# Designing a Minibinder for the Phosphocarrier Protein HPr

The target is HPr from Enterocloster, a small phosphate carrier of the bacterial sugar uptake system. The binder has 92 residues and three helices. None of the designs here has been made or assayed, so all structures and binding effects are predictions.

Target sequence: MLEERFVLKDSMGLHARPAAQLMMALKDIQSAVTISGNGEQVDGKDVIQILSLGCVQGDQITFTAEGPDEEKAMEAVRRVMKELDC

Starting binder: SDEEEVEAEFTAFLSILKKGSKTNPAVRKIYRKLSKAMTEFVEEEEELLREADDEDEEEAEAKFDAKIRKAMRKHAKSGAKELEEELKKLKQ

Here is the predicted structure of the unmutated complex.
Amino acid sequence: MLEERFVLKDSMGLHARPAAQLMMALKDIQSAVTISGNGEQVDGKDVIQILSLGCVQGDQITFTAEGPDEEKAMEAVRRVMKELDC
Amino acid sequence: SDEEEVEAEFTAFLSILKKGSKTNPAVRKIYRKLSKAMTEFVEEEEELLREADDEDEEEAEAKFDAKIRKAMRKHAKSGAKELEEELKKLKQ
């Protein structure tokens, strides 16, 4: 099980485009990926659940990856989160 | 802007559906139908965006965002009508 925390930057929230990028990056991952934020936990492979978190700039979110390819999952998460920072 | 309000309204509606879906099978069906429709639409549009010409990247992203917000509005409207119908069945 891998766990990593991110702080959403001023220009960044989990709205339509960021949620789509996360879902697309994780759709072929076998490991379970959970996103925790605002006291809720959602499936990181479901764009609708990601949007339902209601996370905004300045919020802390936590990704948890558990499974046979959990390192690949977390690498994909890091890549997407870094691109959103741009 | 009105476009940012659409996303906020859609997100709030999704939160209500997600909570209701835990205990109400009819709400769960509405949530799953909306989730599947939006996921398929977003996946298709993201693939198209990745294949777009880099020279018009900013315009392509704006069009992507507009398409997604239009789909959010459409599915929220139809989902709200379905939810309203289910609530009428529970009242009297």

The target's site is largely helical. One stretch presents Ala16, Arg17, Ala20, Met23, Met24 and Lys27, and another presents Val47, Ile48, Leu51 and Ser52. Asp46 lies in a neighbouring loop and Glu40 on a strand.

Initially, binder residues Phe10, Leu14, Tyr31, Leu34, Ser35 and Met38 surround target Ile48, while binder Glu46 and Glu61 pair with target Arg17. Each step modifies the current lead, the best design so far, and is compared with it.

## Step 1

With S35N and F64L, the predicted hold on the target is looser. In the lead, binder Ser35 hydrogen-bonds to target Asp46 and touches Ile48, while binder Phe64 lies against target Arg17 and Ala20. The variant has no reliable pose, so we cannot tell whether the bulkier amide or the missing ring is responsible.

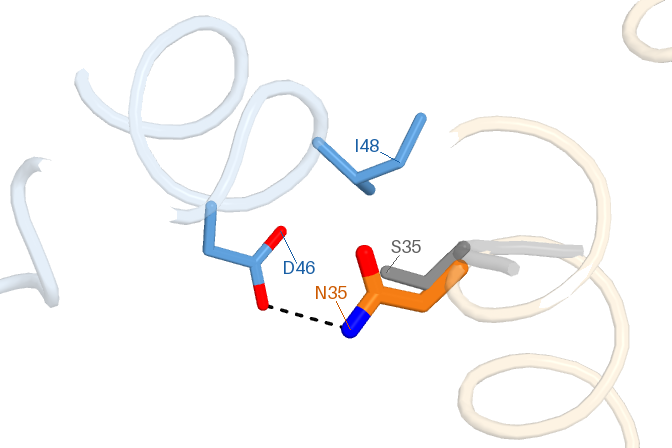
S35N beside target Asp46 and Ile48, with the old side chain gray, the new one orange and target residues blue. Dashes in these pictures mark polar contacts in a single prediction; the description keeps to bonds found in a majority of the models.

## Step 2

K18R, L34D and E46R give a variant predicted to be the weaker binder, with no dependable pose. Arginine preserves the charge that pairs binder position 18 with target Glu40. The other replacements look riskier: one puts a carboxylate where leucine covers target Ile48, and the other turns a salt-bridge partner of target Arg17 into a like charge.

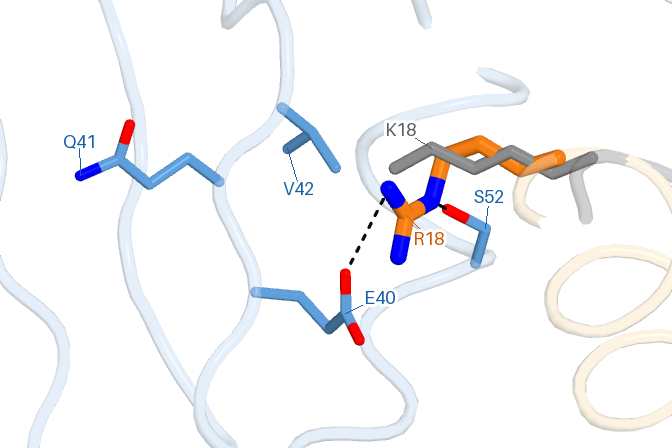
K18R with target Glu40, Gln41, Val42 and Ser52.

## Step 3

Together, E46D, F64E and I68V lower predicted affinity. The binder's acid facing target Arg17 becomes shorter, its ring over Arg17 and Ala20 becomes a charged group, and its side chain on Ala16 shrinks. Lost reach and nonpolar cover are plausible causes, though the variant's placement is too uncertain to check.

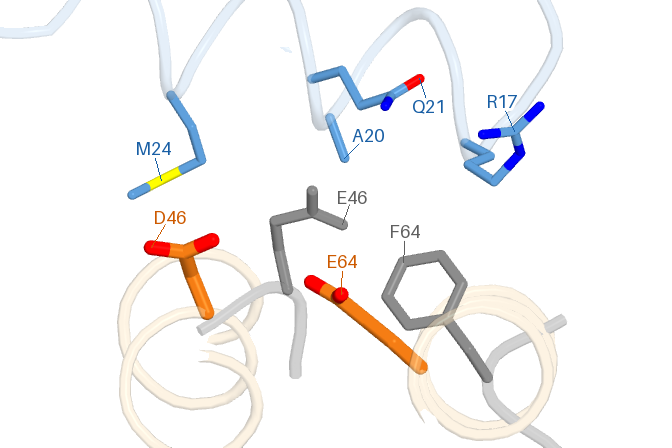
E46D and F64E with target Arg17, Ala20, Gln21 and Met24.

## Step 4

K18R, K63I and I68L may render the binder more potent in the model. Like the lysine, Arg18 on the first helix forms a salt bridge with target Glu40, but its broad guanidinium also allows contact with target Val42 and Ser52 and a hydrogen bond to the Gln41 backbone. Binder Leu68 still covers target Ala16, and position 63 makes no lasting contact.

Elsewhere, binder Lys22 gains a salt bridge to target Glu40, while binder Glu46 loses its bridge to Arg17. Arg18 is a likely contributor, but it is not tested alone. All three replacements carry forward.

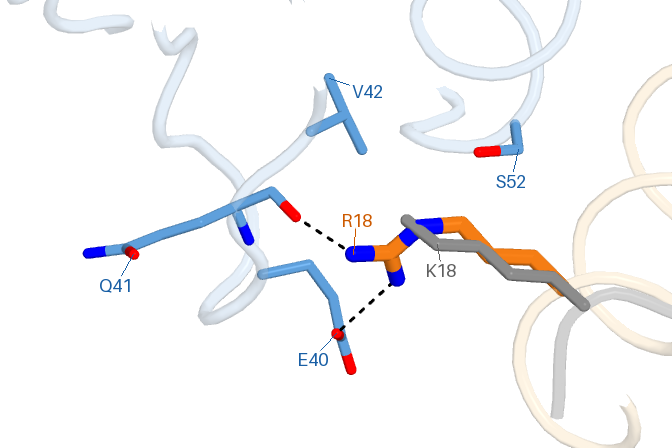
K18R among target Glu40, Gln41, Val42 and Ser52.

## Step 5

After R50E, F64A and L68F, the modelled hold is about as firm as before. Binder Phe68 reaches target Leu51 as well as Ala16, but Ala64 is too short to touch Arg17, and Glu50 gives up a marginal contact with Met24. Gains and losses may cancel, and the lead stays.

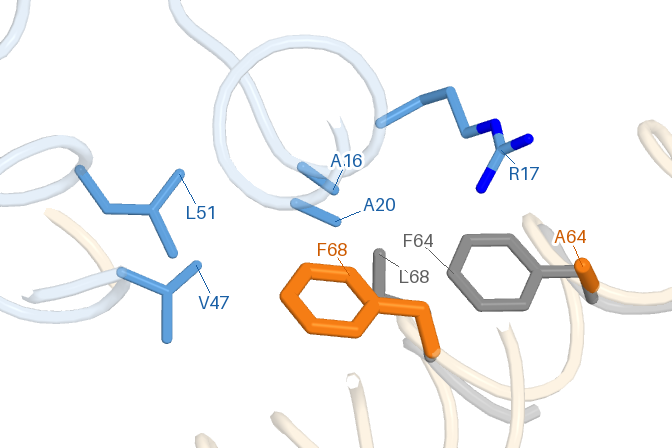
L68F and F64A with target Ala16, Arg17, Ala20, Val47 and Leu51.

## Step 6

The S15H and L34A variant is expected to be the weaker binder. Histidine adds bulk where binder Ser15 only grazes target Ser52, and alanine removes most of a side chain covering target Ile48. No trustworthy pose emerges, but as in step 2, losing Leu34 is a reasonable suspect.

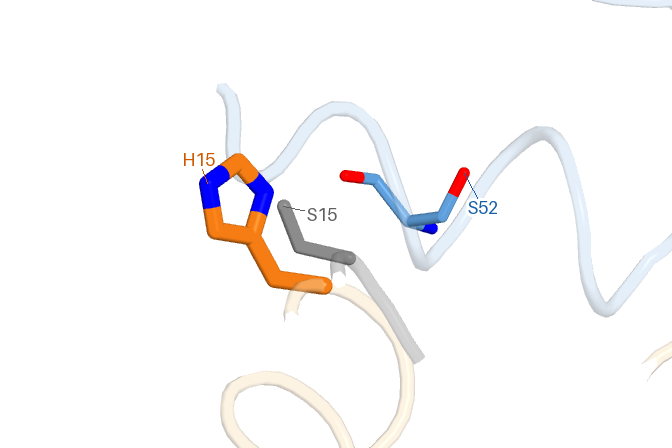
S15H beside target Ser52.

## Step 7

E61Q keeps predicted affinity near baseline. On the binder's third helix, the salt bridge to target Arg17 becomes a hydrogen bond, and the side chains stay in contact. A neutral partner of similar length apparently suffices, but the lead keeps Glu61.

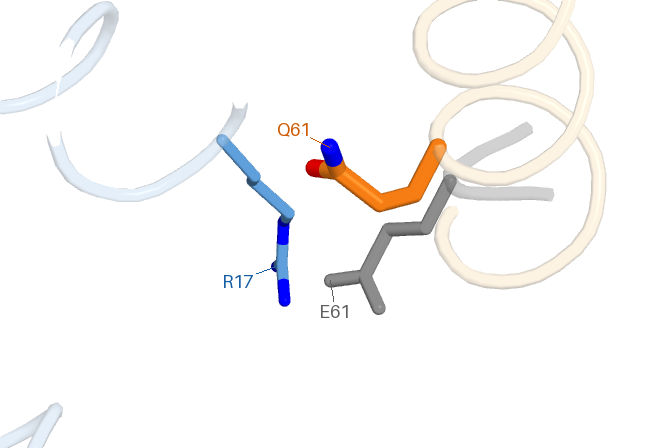
E61Q beside target Arg17.

## Step 8

E7V may leave the binder about equally potent, by computation. Binder Glu7 skims target His15 and Ala16, whereas valine rests against His15. Binder Glu46 regains its bridge to target Arg17, but binder Arg18 loses its hydrogen bond to Gln41. The exchange seems even and is not kept.

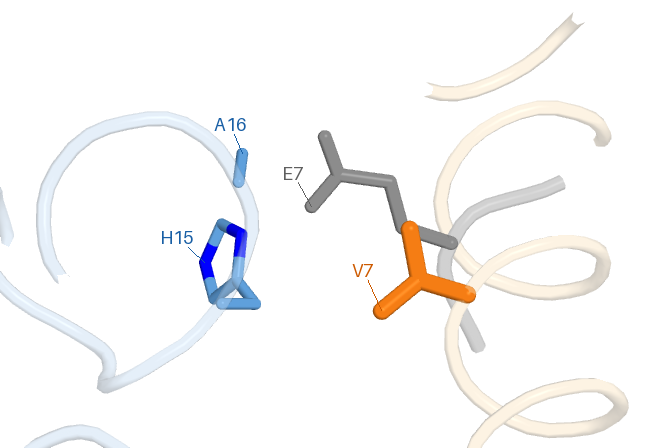
E7V with target His15 and Ala16.

## Step 9

With R18Q, V42R and L68Q, the predicted hold is far looser. The binder loses a charge that pairs with target Glu40 and puts polar glutamine where leucine covers Ala16. It also introduces a long, charged side chain where valine fits among target Ala20, Met23, Met24 and Val47. Any of these could be costly, and no credible pose remains.

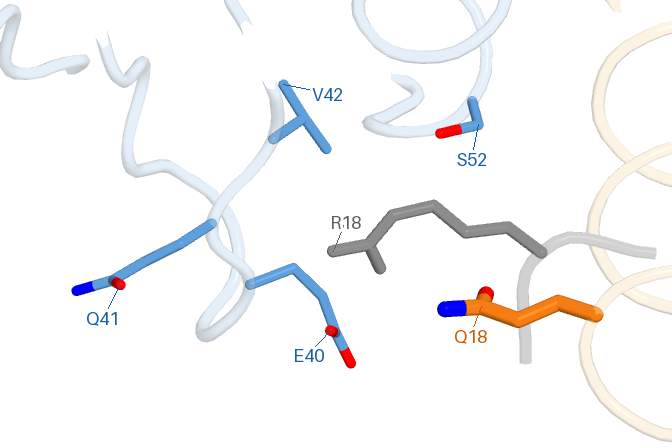
R18Q with target Glu40, Gln41, Val42 and Ser52, the variant being overlaid on the earlier design's pose.

## Step 10

A37I and V42I produce what is predicted to be the stronger binder. On the second helix, Ile42 keeps target Ala20 and Val47 but loses the valine's contacts with Met23 and Met24, while position 37 stays off the target. Binder Thr39 now meets target Val47, and binder Glu46 and Leu49 engage Arg17. Extra nonpolar bulk may reseat this helix, although the contacts do not establish that. Both replacements carry forward.

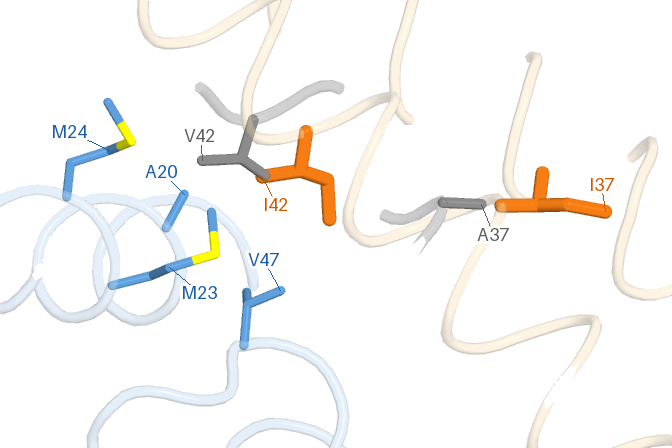
V42I and A37I with target Ala20, Met23, Met24 and Val47.

## Step 11

In this new background, E61Q leaves computed affinity essentially at baseline. Glutamine lies against target Arg17 without the salt bridge, suggesting again that this charge pair adds little. The lead is unchanged.

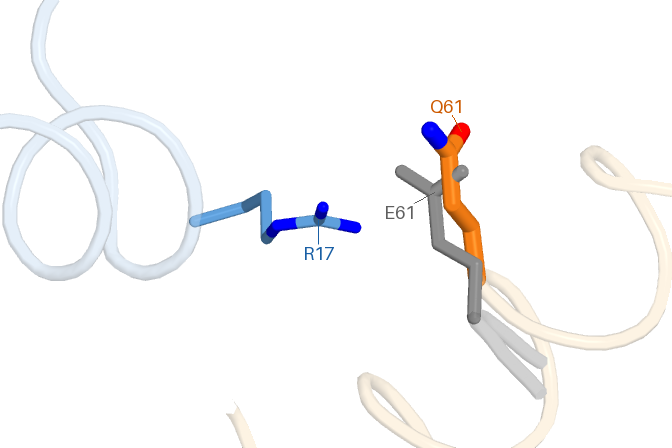
E61Q next to target Arg17.

## Step 12

S15V, Y31Q and D53G may make the binder far more potent, according to the prediction. Binder Val15 settles against target Ser52, which serine hardly reaches. Gln31 only brushes target Ile48 and Gln49, giving up the tyrosine's closer contact with Ile48, while binder Phe10 returns to Ile48 and Leu51. Gly53 sits in a binder loop without touching the target.

A closer fit of the first helix is one possible explanation, and glycine may ease the turn. The credit cannot be divided, and all three replacements carry forward.

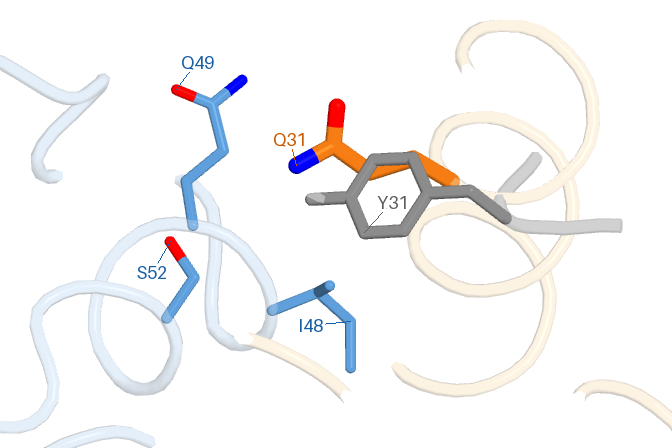
Y31Q with target Ile48, Gln49 and Ser52.

## Step 13

E7A, E61F and L68K make the modelled hold much looser. Binder Ala7 cannot make the glutamate's hydrogen bond to the backbone of target Ala16, and Lys68 abandons the leucine's contact with that residue. Phe61 touches target Arg17 without a salt bridge. Since E61Q tolerates losing that bridge, the disruption around Ala16 is the likelier cause.

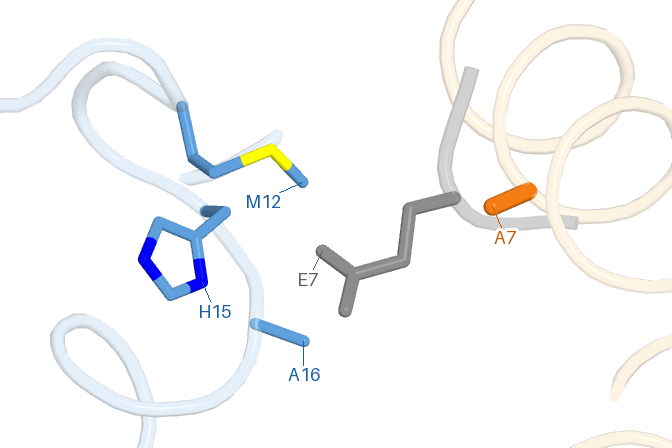
E7A with target Met12, His15 and Ala16.

## Step 14

Applied to the current lead, E61Q gives a binder predicted to be neither stronger nor weaker. Contact with target Arg17 again survives without the charge pair, so this tolerance holds across backgrounds. Glu61 stays.

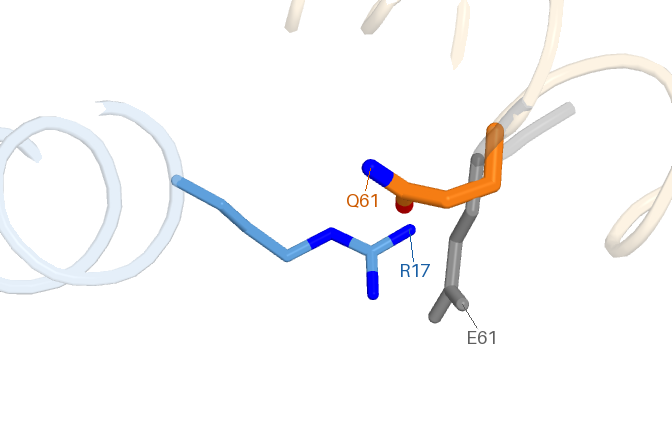
E61Q facing target Arg17.

## Step 15

L14M and E43R sharply lower predicted affinity. Binder Met14 touches the same target residues as leucine, namely Ile48, Leu51 and Ser52, and position 43 still only grazes Met23, Met24 and Lys27. Binder Leu34 loses target Ile48, but the contacts hardly explain so large a drop. Methionine's flexibility or repulsion between binder Arg43 and target Lys27 may contribute.

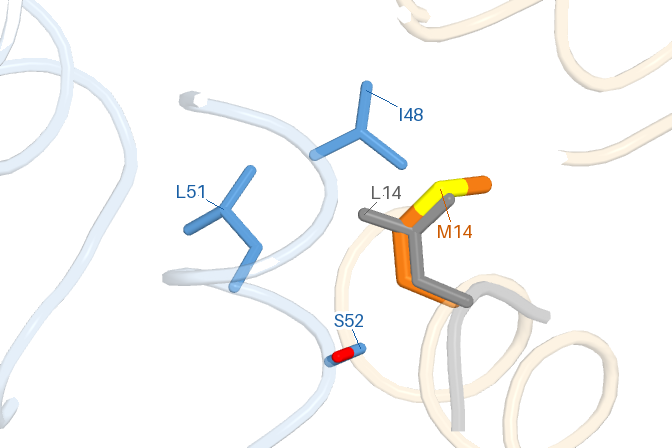
L14M with target Ile48, Leu51 and Ser52.

## Step 16

V15K may render the binder less potent in the model. Valine sits on target Ser52, whereas the longer lysine reaches Gly54 instead, and binder Arg18 trades its hydrogen bond to the Ser52 backbone for one to target Gln41. This single replacement suggests that compact, nonpolar valine suits the spot better than a long, charged residue.

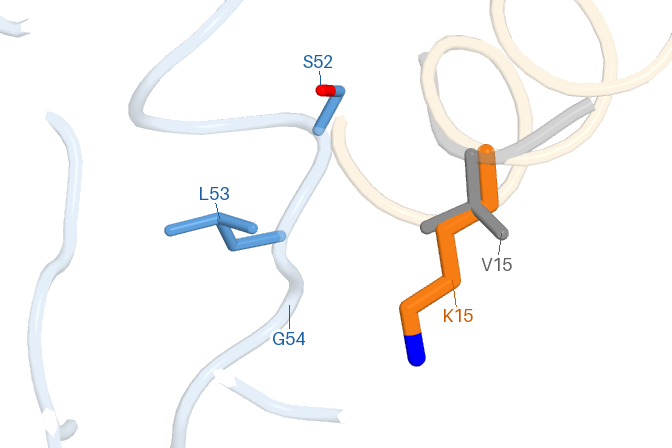
V15K with target Ser52, Leu53 and Gly54.

## Step 17

With E86V, the predicted hold is neither firmer nor looser. This position on the binder's third helix has no persistent target contact with either side chain, which probably explains the indifference. The lead stays.

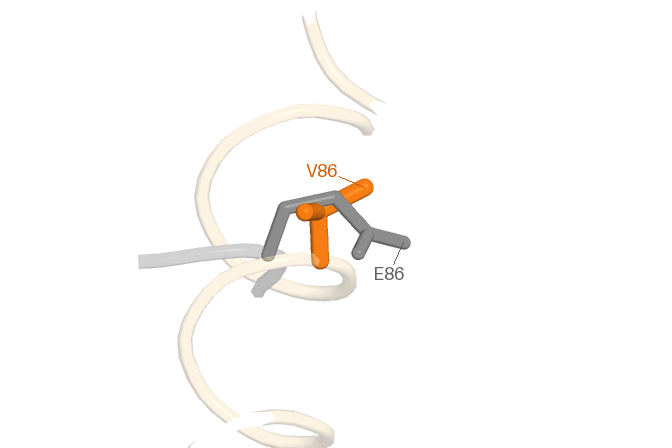
E86V, with no target residue close enough to be drawn.

## Step 18

The M72L variant is computed to be the stronger binder. Binder Met72 contacts target Ala16, while leucine contacts Leu51 instead. Binder Phe10 loses target Ile48 and Leu51, yet the overall result improves, perhaps because a branched, less flexible side chain fits this nonpolar surface well. The replacement stands alone, so it earns the credit, and it carries forward.

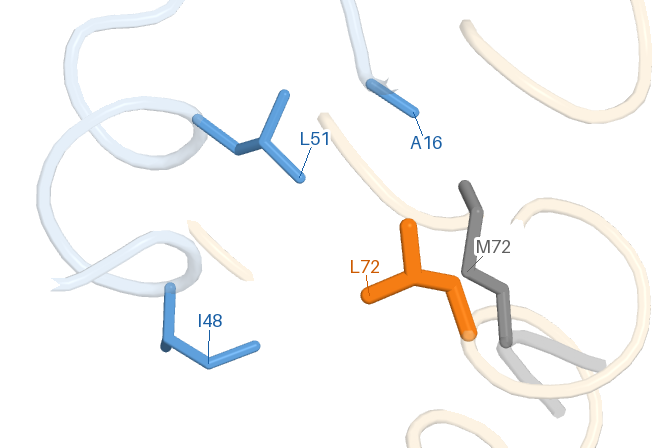
M72L with target Ala16, Ile48 and Leu51.

## Step 19

E4N, E46D and E61Y lower expected affinity. Binder Asn4 retains only a faint contact with target Met12, and Tyr61 exchanges the Arg17 salt bridge for glancing contacts with Arg17 and Gln21. Binder Asp46 still meets target Met24. Weakened contact at several edges may add up, and the variant is not kept.

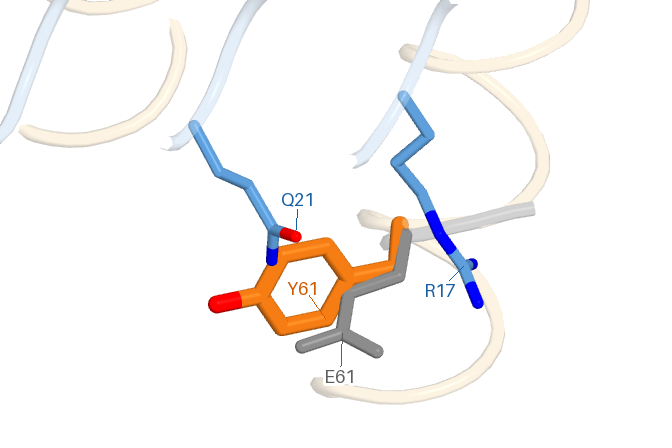
E61Y with target Arg17 and Gln21.

## The resulting design

The best design is the lead from step 18, carrying S15V, K18R, Y31Q, A37I, V42I, D53G, K63I, I68L and M72L. It is predicted to bind far better than the starting design, with a confidently modelled interface.

Final binder: SDEEEVEAEFTAFLVILRKGSKTNPAVRKIQRKLSKIMTEFIEEEEELLREAGDEDEEEAEAIFDAKLRKALRKHAKSGAKELEEELKKLKQ

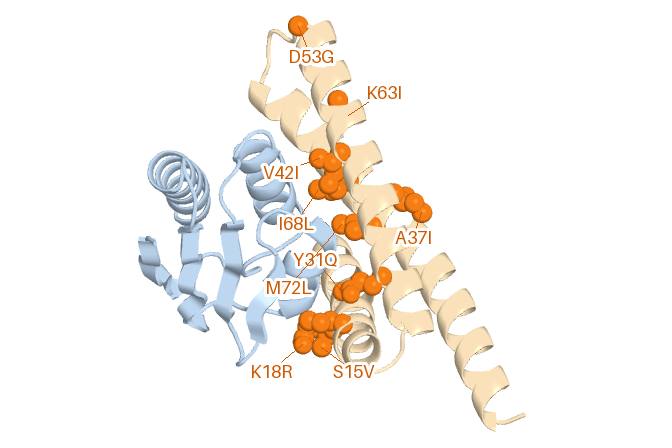
The whole final complex, with the target pale blue, the binder pale orange and side chains that differ from the start shown as orange spheres.

## What HPr wants from a binder

The predictions favor a nonpolar centre. Binder Leu14, Leu34 and Met38 cover target Ile48, and binder Ile42 sits among Ala20, Met23, Met24 and Val47 in the final model. Binder Leu68 covers target Ala16. The clearest evidence, from single replacements, favors leucine over methionine at binder position 72, against target Leu51, and valine over lysine at position 15, against target Ser52.

Around this centre, the models favor matched polar partners. Binder Arg18 and Lys22 pair with target Glu40, binder Ser35 hydrogen-bonds to Asp46, and binder Glu7 to the Ala16 backbone. Binder Glu61 and Asp65 pair with target Arg17, although glutamine serves about as well at position 61.

The predictions argue against shrinking or charging binder position 34, charging position 42, making position 68 polar, placing an aromatic ring at position 61, and combining Met14 with Arg43. These warnings come from grouped replacements, so they mark likely risks without establishing the cost of any one change.